The target is an imm11 family protein from Ruegeria.

Target sequence: MTHKKVWESLLLYSTRNMQPIGVHLDAPRPEGYVAFQDRYEDAQEIAPSEYPDYVFFQYYDLPKKKKESLPDIFTGELALIFVSEAMHDLLTQFNLGKTRFQEVDLREYDQETPYPGKRWFFMHVLEDRKTLIPELSTGLRPVGTSGEAWRMYSEGPNKLAVDPTAANDLDFWMDRSIRSRVFFSGRLKIAIKEFGLNARWLGFRPCKVVV

Starting binder: DRDEERDEAIAEAREYVRVYLRRDRDLREFFVRRYLGDDARNSPNFDDDLDRRIDRLLRDWADRFRIDVRDLVDNVHDFADDFLRDLFDLMDRA

Predicted starting complex, target first:
Amino acid sequence: MTHKKVWESLLLYSTRNMQPIGVHLDAPRPEGYVAFQDRYEDAQEIAPSEYPDYVFFQYYDLPKKKKESLPDIFTGELALIFVSEAMHDLLTQFNLGKTRFQEVDLREYDQETPYPGKRWFFMHVLEDRKTLIPELSTGLRPVGTSGEAWRMYSEGPNKLAVDPTAANDLDFWMDRSIRSRVFFSGRLKIAIKEFGLNARWLGFRPCKVVV
Amino acid sequence: DRDEERDEAIAEAREYVRVYLRRDRDLREFFVRRYLGDDARNSPNFDDDLDRRIDRLLRDWADRFRIDVRDLVDNVHDFADDFLRDLFDLMDRA
Repeated sequence: MTHKKVWESLLLYSTRNMQPIGVHLDAPRPEGYVAFQDRYEDAQEIAPSEYPDYVFFQYYDLPKKKKESLPDIFTGELALIFVSEAMHDLLTQFNLGKTRFQEVDLREYDQETPYPGKRWFFMHVLEDRKTLIPELSTGLRPVGTSGEAWRMYSEGPNKLAVDPTAANDLDFWMDRSIRSRVFFSGRLKIAIKEFGLNARWLGFRPCKVVV
Repeated sequence: DRDEERDEAIAEAREYVRVYLRRDRDLREFFVRRYLGDDARNSPNFDDDLDRRIDRLLRDWADRFRIDVRDLVDNVHDFADDFLRDLFDLMDRA
């Protein structure tokens, strides 16, 4: 199956998706945290016991910042992606391939008191598919000297060109050649909007699909 | 109090920039090398030095573009995103 519509998301790009959520790993700082982040971002398998044993609200140097109501999808420390139970339940109805979820122990600022209400999950994007067509995309800037990775600022007329053949029938994937981007099928993007979830900062932008 | 609101907005933007630098190794290494020096990562004061430098750069940025306090307070994420974009541009040209 070849997708006719593909959307890029600003989930990992824009600070609007950040929440002040810190993580507690059973590992030394900074080495263990850096190692975890590298594996997580490289779409390497992570055993359930290696995820943070809990996460918590934090405010760096801000004495009394009031927290906002959490959106149904957001990011925190180590670029971890979090989803609400409602978002998790929606996403699992779609073809996510190897992408994994794990329930989160979310705590208040004291790192002890459970945050009340709904359940939250880590989401680990494990589908890395080479769909980007750099020569047909606009606004790309090379990362390093390898010629294998790019960055693009999502503003103005800049547009990613993709060949979704490598994604097959996946509804959600990443492409390591374009930093800070995740991709959604048209049907998943529509479902997120129609279900009424608080995901307004995903910043869906259409890709140029090349057949 | 406009001054207090401005200070709080800058502190919020600093938090977003700090978290972003923790995510992006290339940008973090560039920032540290350019603004703090190669030895900074080994300093016991690294976190404070990093925060202080981010804060100064954000304030200089706001002053340079004469950003109104109300606009800053209402658009902290855009302000942080714009700063990060310029930082990426600087790294890419280096």

Every structure and every effect on binding here is a computer prediction, not a measurement.

## Round 1: Helices 1 and 5

We begin with R23E in the binder's helix 1, plus H77Y and R85V in helix 5. The starting design, our first baseline, has no reliable placement on the target, so we cannot assign contacts. The predicted outcome is a loss. The variant is equally unplaced, leaving the cause unclear.

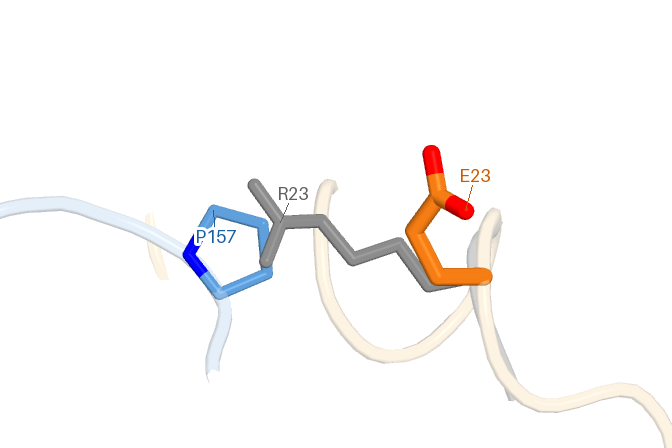
R23E near target Pro157, with the old binder overlaid on the new pose, the old side chain gray, the new orange and the target blue. Only one of the repeated predictions is pictured each time, with dashes for its possible hydrogen bonds; the discussion ignores those that don't recur across predictions.

## Round 2: Three charged positions

Next come E12W and R18S in helix 1 and D89E in helix 5, again without known contacts. At a glance, they seem to hurt predicted binding. No dependable pose emerges to explain why.

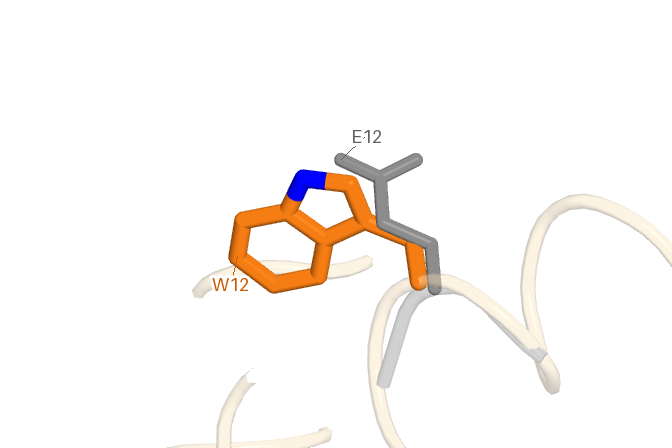
E12W, with the old binder overlaid on the new pose and no target residue close enough to draw.

## Round 3: Along helix 1

E15I, V19T and R23Q change one face of the still unplaced helix 1. With them, the binder is expected to bind far more tightly, and this becomes the baseline.

Now we see an interface. Ile15 rests against target Pro20 and Tyr59, and Thr19 against target Met18. Gln23 touches target Met18 and Ala79, hydrogen-bonding to Thr75 and, through its backbone, to Gln37. Shedding two charges probably suits this partly nonpolar surface, though we cannot credit any single mutation.

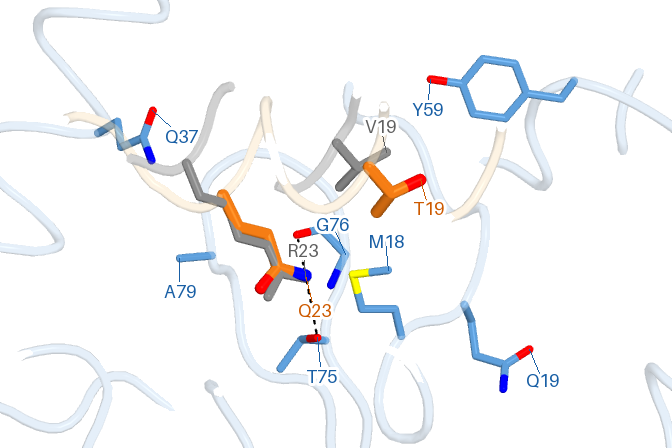
R23Q and V19T near target Met18, Gln37, Thr75 and Ala79.

## Round 4: Outside the contacts

N42R in a loop, W61Y in helix 3 and D86E in helix 5 replace residues with no consistent target contact. Afterward, predicted affinity is much lower. The pose becomes uncertain, which contacts cannot explain; perhaps Trp61 supports the binder's fold.

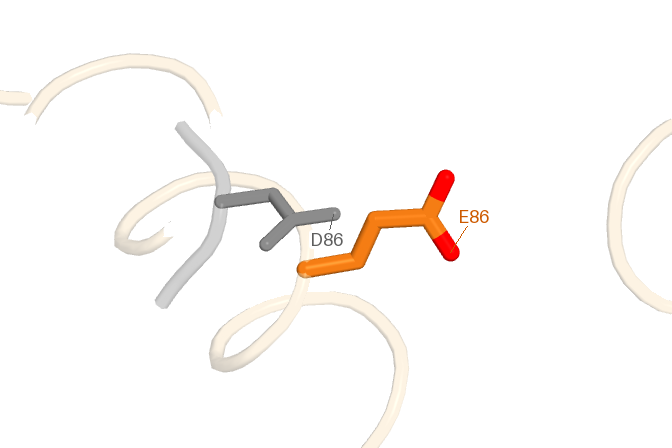
D86E, with no target residue close enough to draw.

## Round 5: Two aromatic residues

Take Y20F and F88R. In helix 1, Tyr20 lies against target Tyr13 and Met18 and hydrogen-bonds to Tyr13's backbone. In helix 5, Phe88 meets target Arg151 and Tyr153.

Against the baseline, we predict a large loss. Phe20 keeps the packing but lacks the hydrogen-bonding hydroxyl. Arg88 touches target Tyr13 and Tyr153 but leaves Arg151, possibly repelled by its charge. Either change could be responsible.

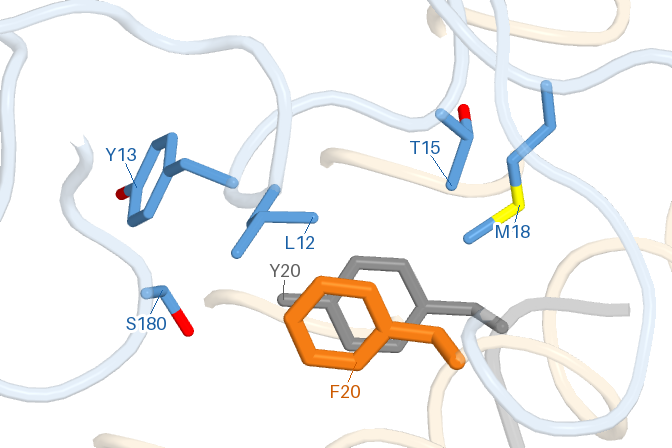
Y20F near target Tyr13 and Met18.

## Round 6: Positions 26 and 77

Now try D26S and H77E. Asp26, in helix 2, forms a salt bridge with target Arg179, while His77 hydrogen-bonds to target Thr15 and touches Arg16. The pair appears to hurt predicted binding badly. No reliable pose remains, and serine's inability to replace the salt bridge is one plausible cause.

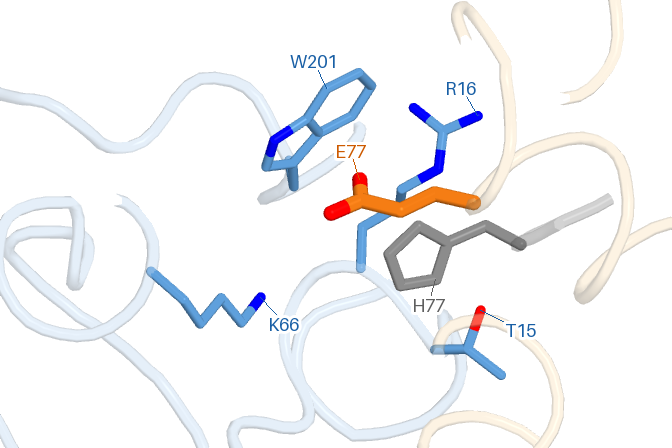
H77E near target Thr15, Arg16 and Lys66.

## Round 7: Three arginines

Here we make R18Y, R22L and R41I. Arg18 grazes target Tyr59, and the loop's Arg41 grazes target Pro30. Arg22, in helix 1, pairs with target Glu77, sits near the like-charged Arg29 and shares a backbone hydrogen bond with Leu78.

The binder is now expected to bind much less tightly. Its placement is doubtful; three bulky, uncharged replacements may suit this polar neighborhood poorly.

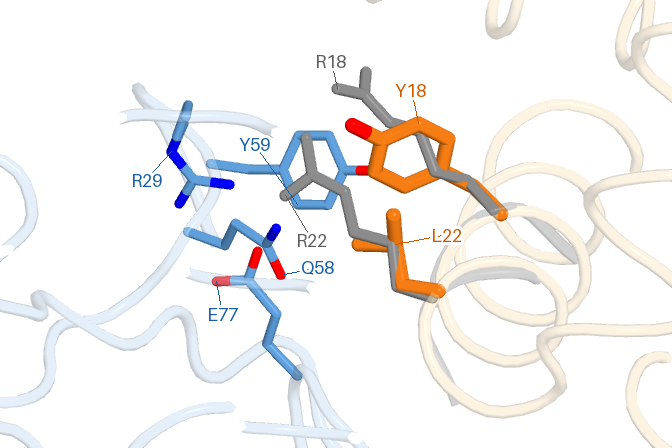
R22L and R18Y near target Arg29, Tyr59 and Glu77.

## Round 8: Across three helices

Consider Y16H, R25A and F88L. Tyr16, in helix 1, contacts target Thr15 and Met18. Arg25, in helix 2, forms salt bridges with target Asp38, Glu41 and Asp42. Phe88 leans on target Arg151 and Tyr153.

Predicted affinity drops sharply, and the pose is no longer trustworthy. Alanine cannot complement that acidic patch, and smaller side chains at 16 and 88 may add to the damage.

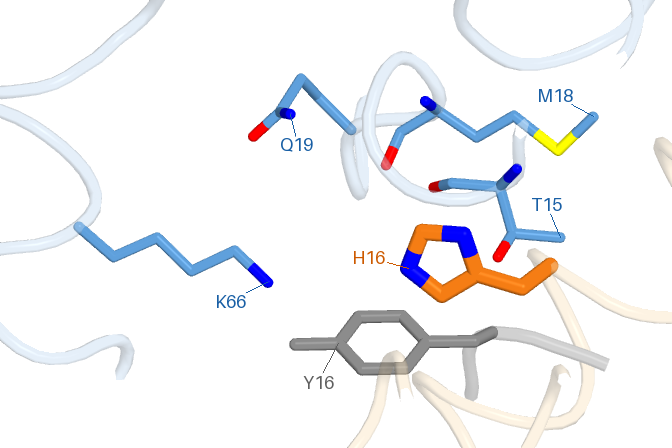
Y16H near target Thr15 and Met18.

## Round 9: Similar side chains

I15M alters the residue against target Pro20 and Tyr59, and D78E lengthens helix 5's salt-bridge partner for target Arg16. The computed result is a heavy loss relative to the baseline. With no firm pose, we can only infer that shape and reach matter even when the chemistry is preserved.

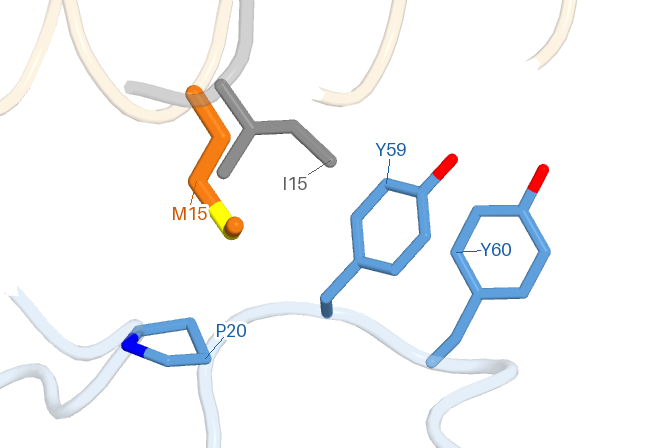
I15M near target Pro20 and Tyr59.

## Round 10: Positions 53 and 92

Next are R53E and D92F. Arg53, in helix 3, has no lasting target contact. Asp92, in helix 5, forms a salt bridge with target Arg141 and a hydrogen bond with Tyr153. These mutations seem to help predicted binding, and we carry both forward.

Phe92 settles against target Arg141, Arg151 and Tyr153. Flat arginine and tyrosine groups make good partners for a ring, which may outweigh the lost salt bridge. Glu53 stays off the interface but could contribute indirectly.

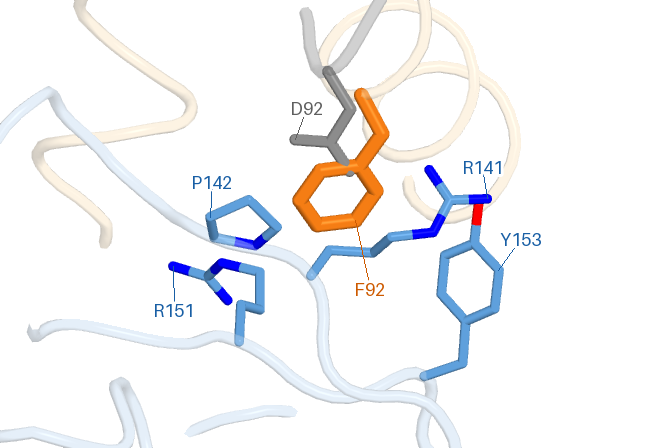
D92F near target Arg141, Arg151 and Tyr153.

## Round 11: Helix 1 and its loop

Now come E12V, Q23N and D24P. Glu12 makes no regular contact. Gln23 hydrogen-bonds to target Leu12, Gln37 and Thr75, and the loop's Asp24 pairs with target Arg151.

We expect far weaker binding, and the pose becomes unreliable. Asparagine may be too short for glutamine's partners, while proline removes a charge and constrains the backbone.

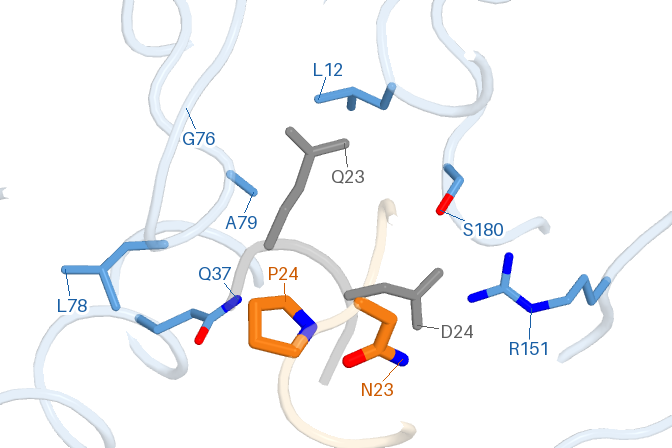
Q23N and D24P overlaid on the earlier pose, near target Leu12, Gln37 and Arg151.

## Round 12: Rearranging charges

We try R41E and N42R in the loop, with L90E in helix 5. Arg41 only brushes target Pro30; Asn42 and Leu90 have no steady partners. Predicted affinity is higher, giving us a new baseline.

Glu41 and Arg42 both contact target Pro30, and Arg42 adds a salt bridge to target Glu31, plausibly anchoring the loop. Glu90 stays clear. N42R also appeared in round 4's loss, so its companions seem to matter.

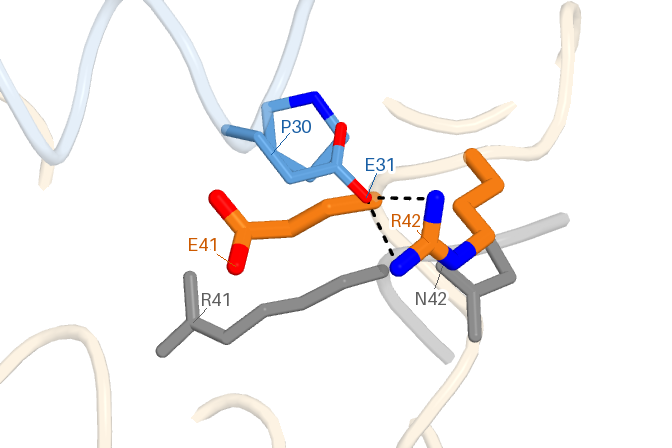
N42R and R41E near target Pro30 and Glu31.

## Round 13: Positions 28 and 85

R28M replaces helix 2's hydrogen-bond partner for target Gln37. R85D reverses the charge of a residue that touches target Tyr153 and pairs with Glu155. Compared with the baseline, the prediction is a loss.

Met28 finds no stable contact. Asp85 gains a salt bridge to target Arg151 and hydrogen bonds to Tyr13 and Ser154, but binder Arg25 loses its bridges to target Asp38 and Glu41. The new bonds apparently fail to compensate.

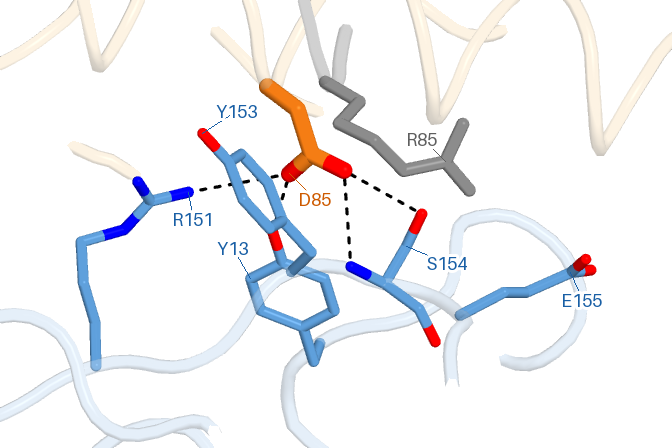
R85D near target Tyr13, Arg151, Ser154 and Glu155.

## Round 14: Positions 25 and 92

R25K changes the arginine spanning target Asp38, Glu41 and Asp42, and F92S removes the ring against target Arg141, Val143, Arg151 and Tyr153. Together they appear to weaken predicted binding.

Lys25 pairs only with target Asp38, and Ser92 just hydrogen-bonds to target Arg151. Both sites probably prefer a broad side chain that meets several partners.

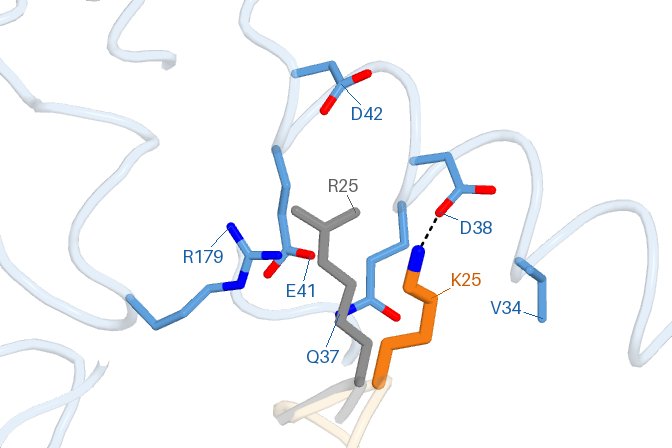
R25K near target Asp38, Glu41 and Asp42.

## Round 15: Positions 22 and 77

R22K swaps the partner of target Glu77, and H77Q replaces the histidine against target Thr15 and Arg16. The binder is expected to bind about as tightly, and the baseline stays.

Lys22 loses the salt bridge but still touches target Glu77 and keeps the backbone bond to Leu78. Gln77 only skims the target. So neither original side chain looks indispensable, although new helix 1 contacts with target Gln58 and Tyr59 may compensate.

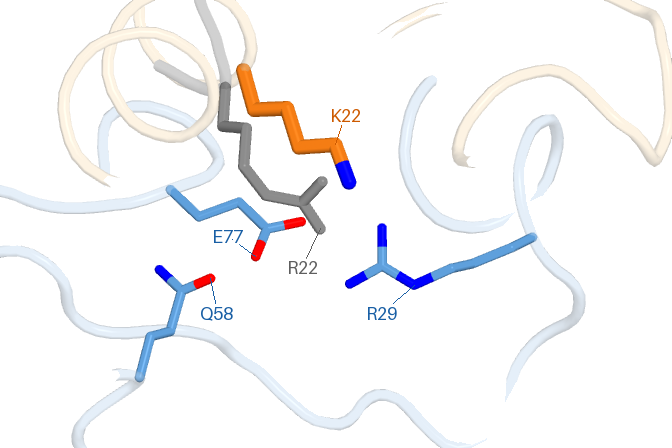
R22K near target Arg29 and Glu77.

## Round 16: Helix 2 and the loop

Next we make D26K, R28M and E41L. Asp26 pairs with target Arg179, Arg28 bonds to target Gln37, and the binder's Glu41 touches target Pro30. Modelled affinity falls steeply, leaving no credible pose. Lysine would put a positive charge beside target Arg179, a likely contributor given that round 6 also removed Asp26.

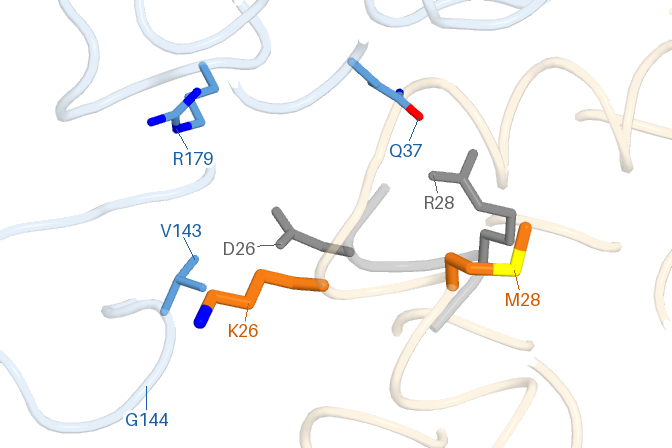
D26K and R28M near target Gln37 and Arg179.

## Round 17: Positions 15, 28 and 42

Take I15W, R28S and R42I. Ile15 sits against target Pro20, Tyr59 and Leu62, Arg28 bonds to target Gln37, and Arg42 pairs with target Glu31. The predicted outcome against the baseline is a loss.

The pose shifts. Trp15 spreads onto target Gln19, Ile21, Gln58, Gly76 and Glu77, while Ser28 and Ile42 disengage and binder Arg22 loses its bond to target Leu78. Tryptophan's bulk may displace the helix, though the lost arginines could matter too.

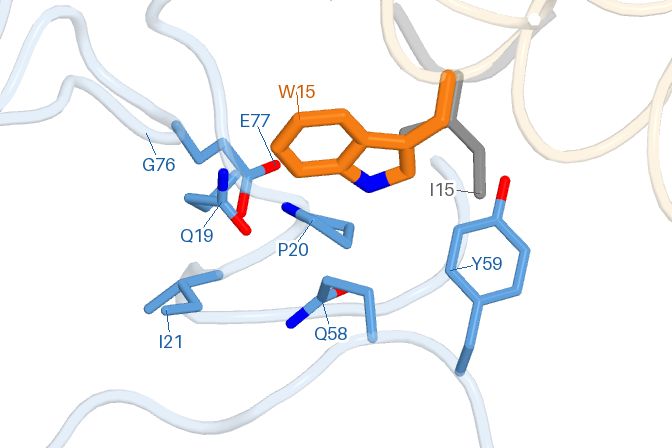
I15W near target Pro20, Gln58 and Glu77, with the old binder overlaid on the new pose.

## The design and its target

The best design comes from round 12 and carries E15I, V19T, R23Q, R41E, N42R, R53E, L90E and D92F. It has a confidently modelled interface and is predicted to bind far better than the start.

Final binder: DRDEERDEAIAEARIYVRTYLRQDRDLREFFVRRYLGDDAERSPNFDDDLDREIDRLLRDWADRFRIDVRDLVDNVHDFADDFLRDLFDEMFRA

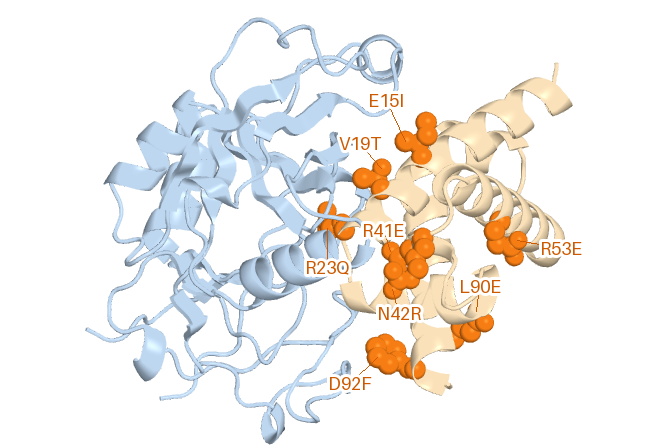
The final complex, with the target pale blue, the binder pale orange and the mutated side chains as orange spheres.

So what do the predictions favor, remembering that these mutations came in groups? On helix 1, they favor compact packing from Ile15 and Thr19 against target Pro20, Tyr59 and Met18, with Tyr20 and Gln23 supplying hydrogen bonds. On helix 5, they favor aromatic rings at 88 and 92 against the target's Arg151 and Tyr153 patch.

Elsewhere, they favor matched charges: binder Arg25 for target Asp38, Glu41 and Asp42; binder Arg42 and Arg85 for target Glu31 and Glu155; and binder Asp24, Asp26 and Asp78 for target Arg151, Arg179 and Arg16. Binder Arg28 adds a hydrogen bond to target Gln37.

They argue against extra bulk at 15, a shorter side chain at 23, a positive charge at 26, and giving up the arginine at 25 or the rings at 88 and 92.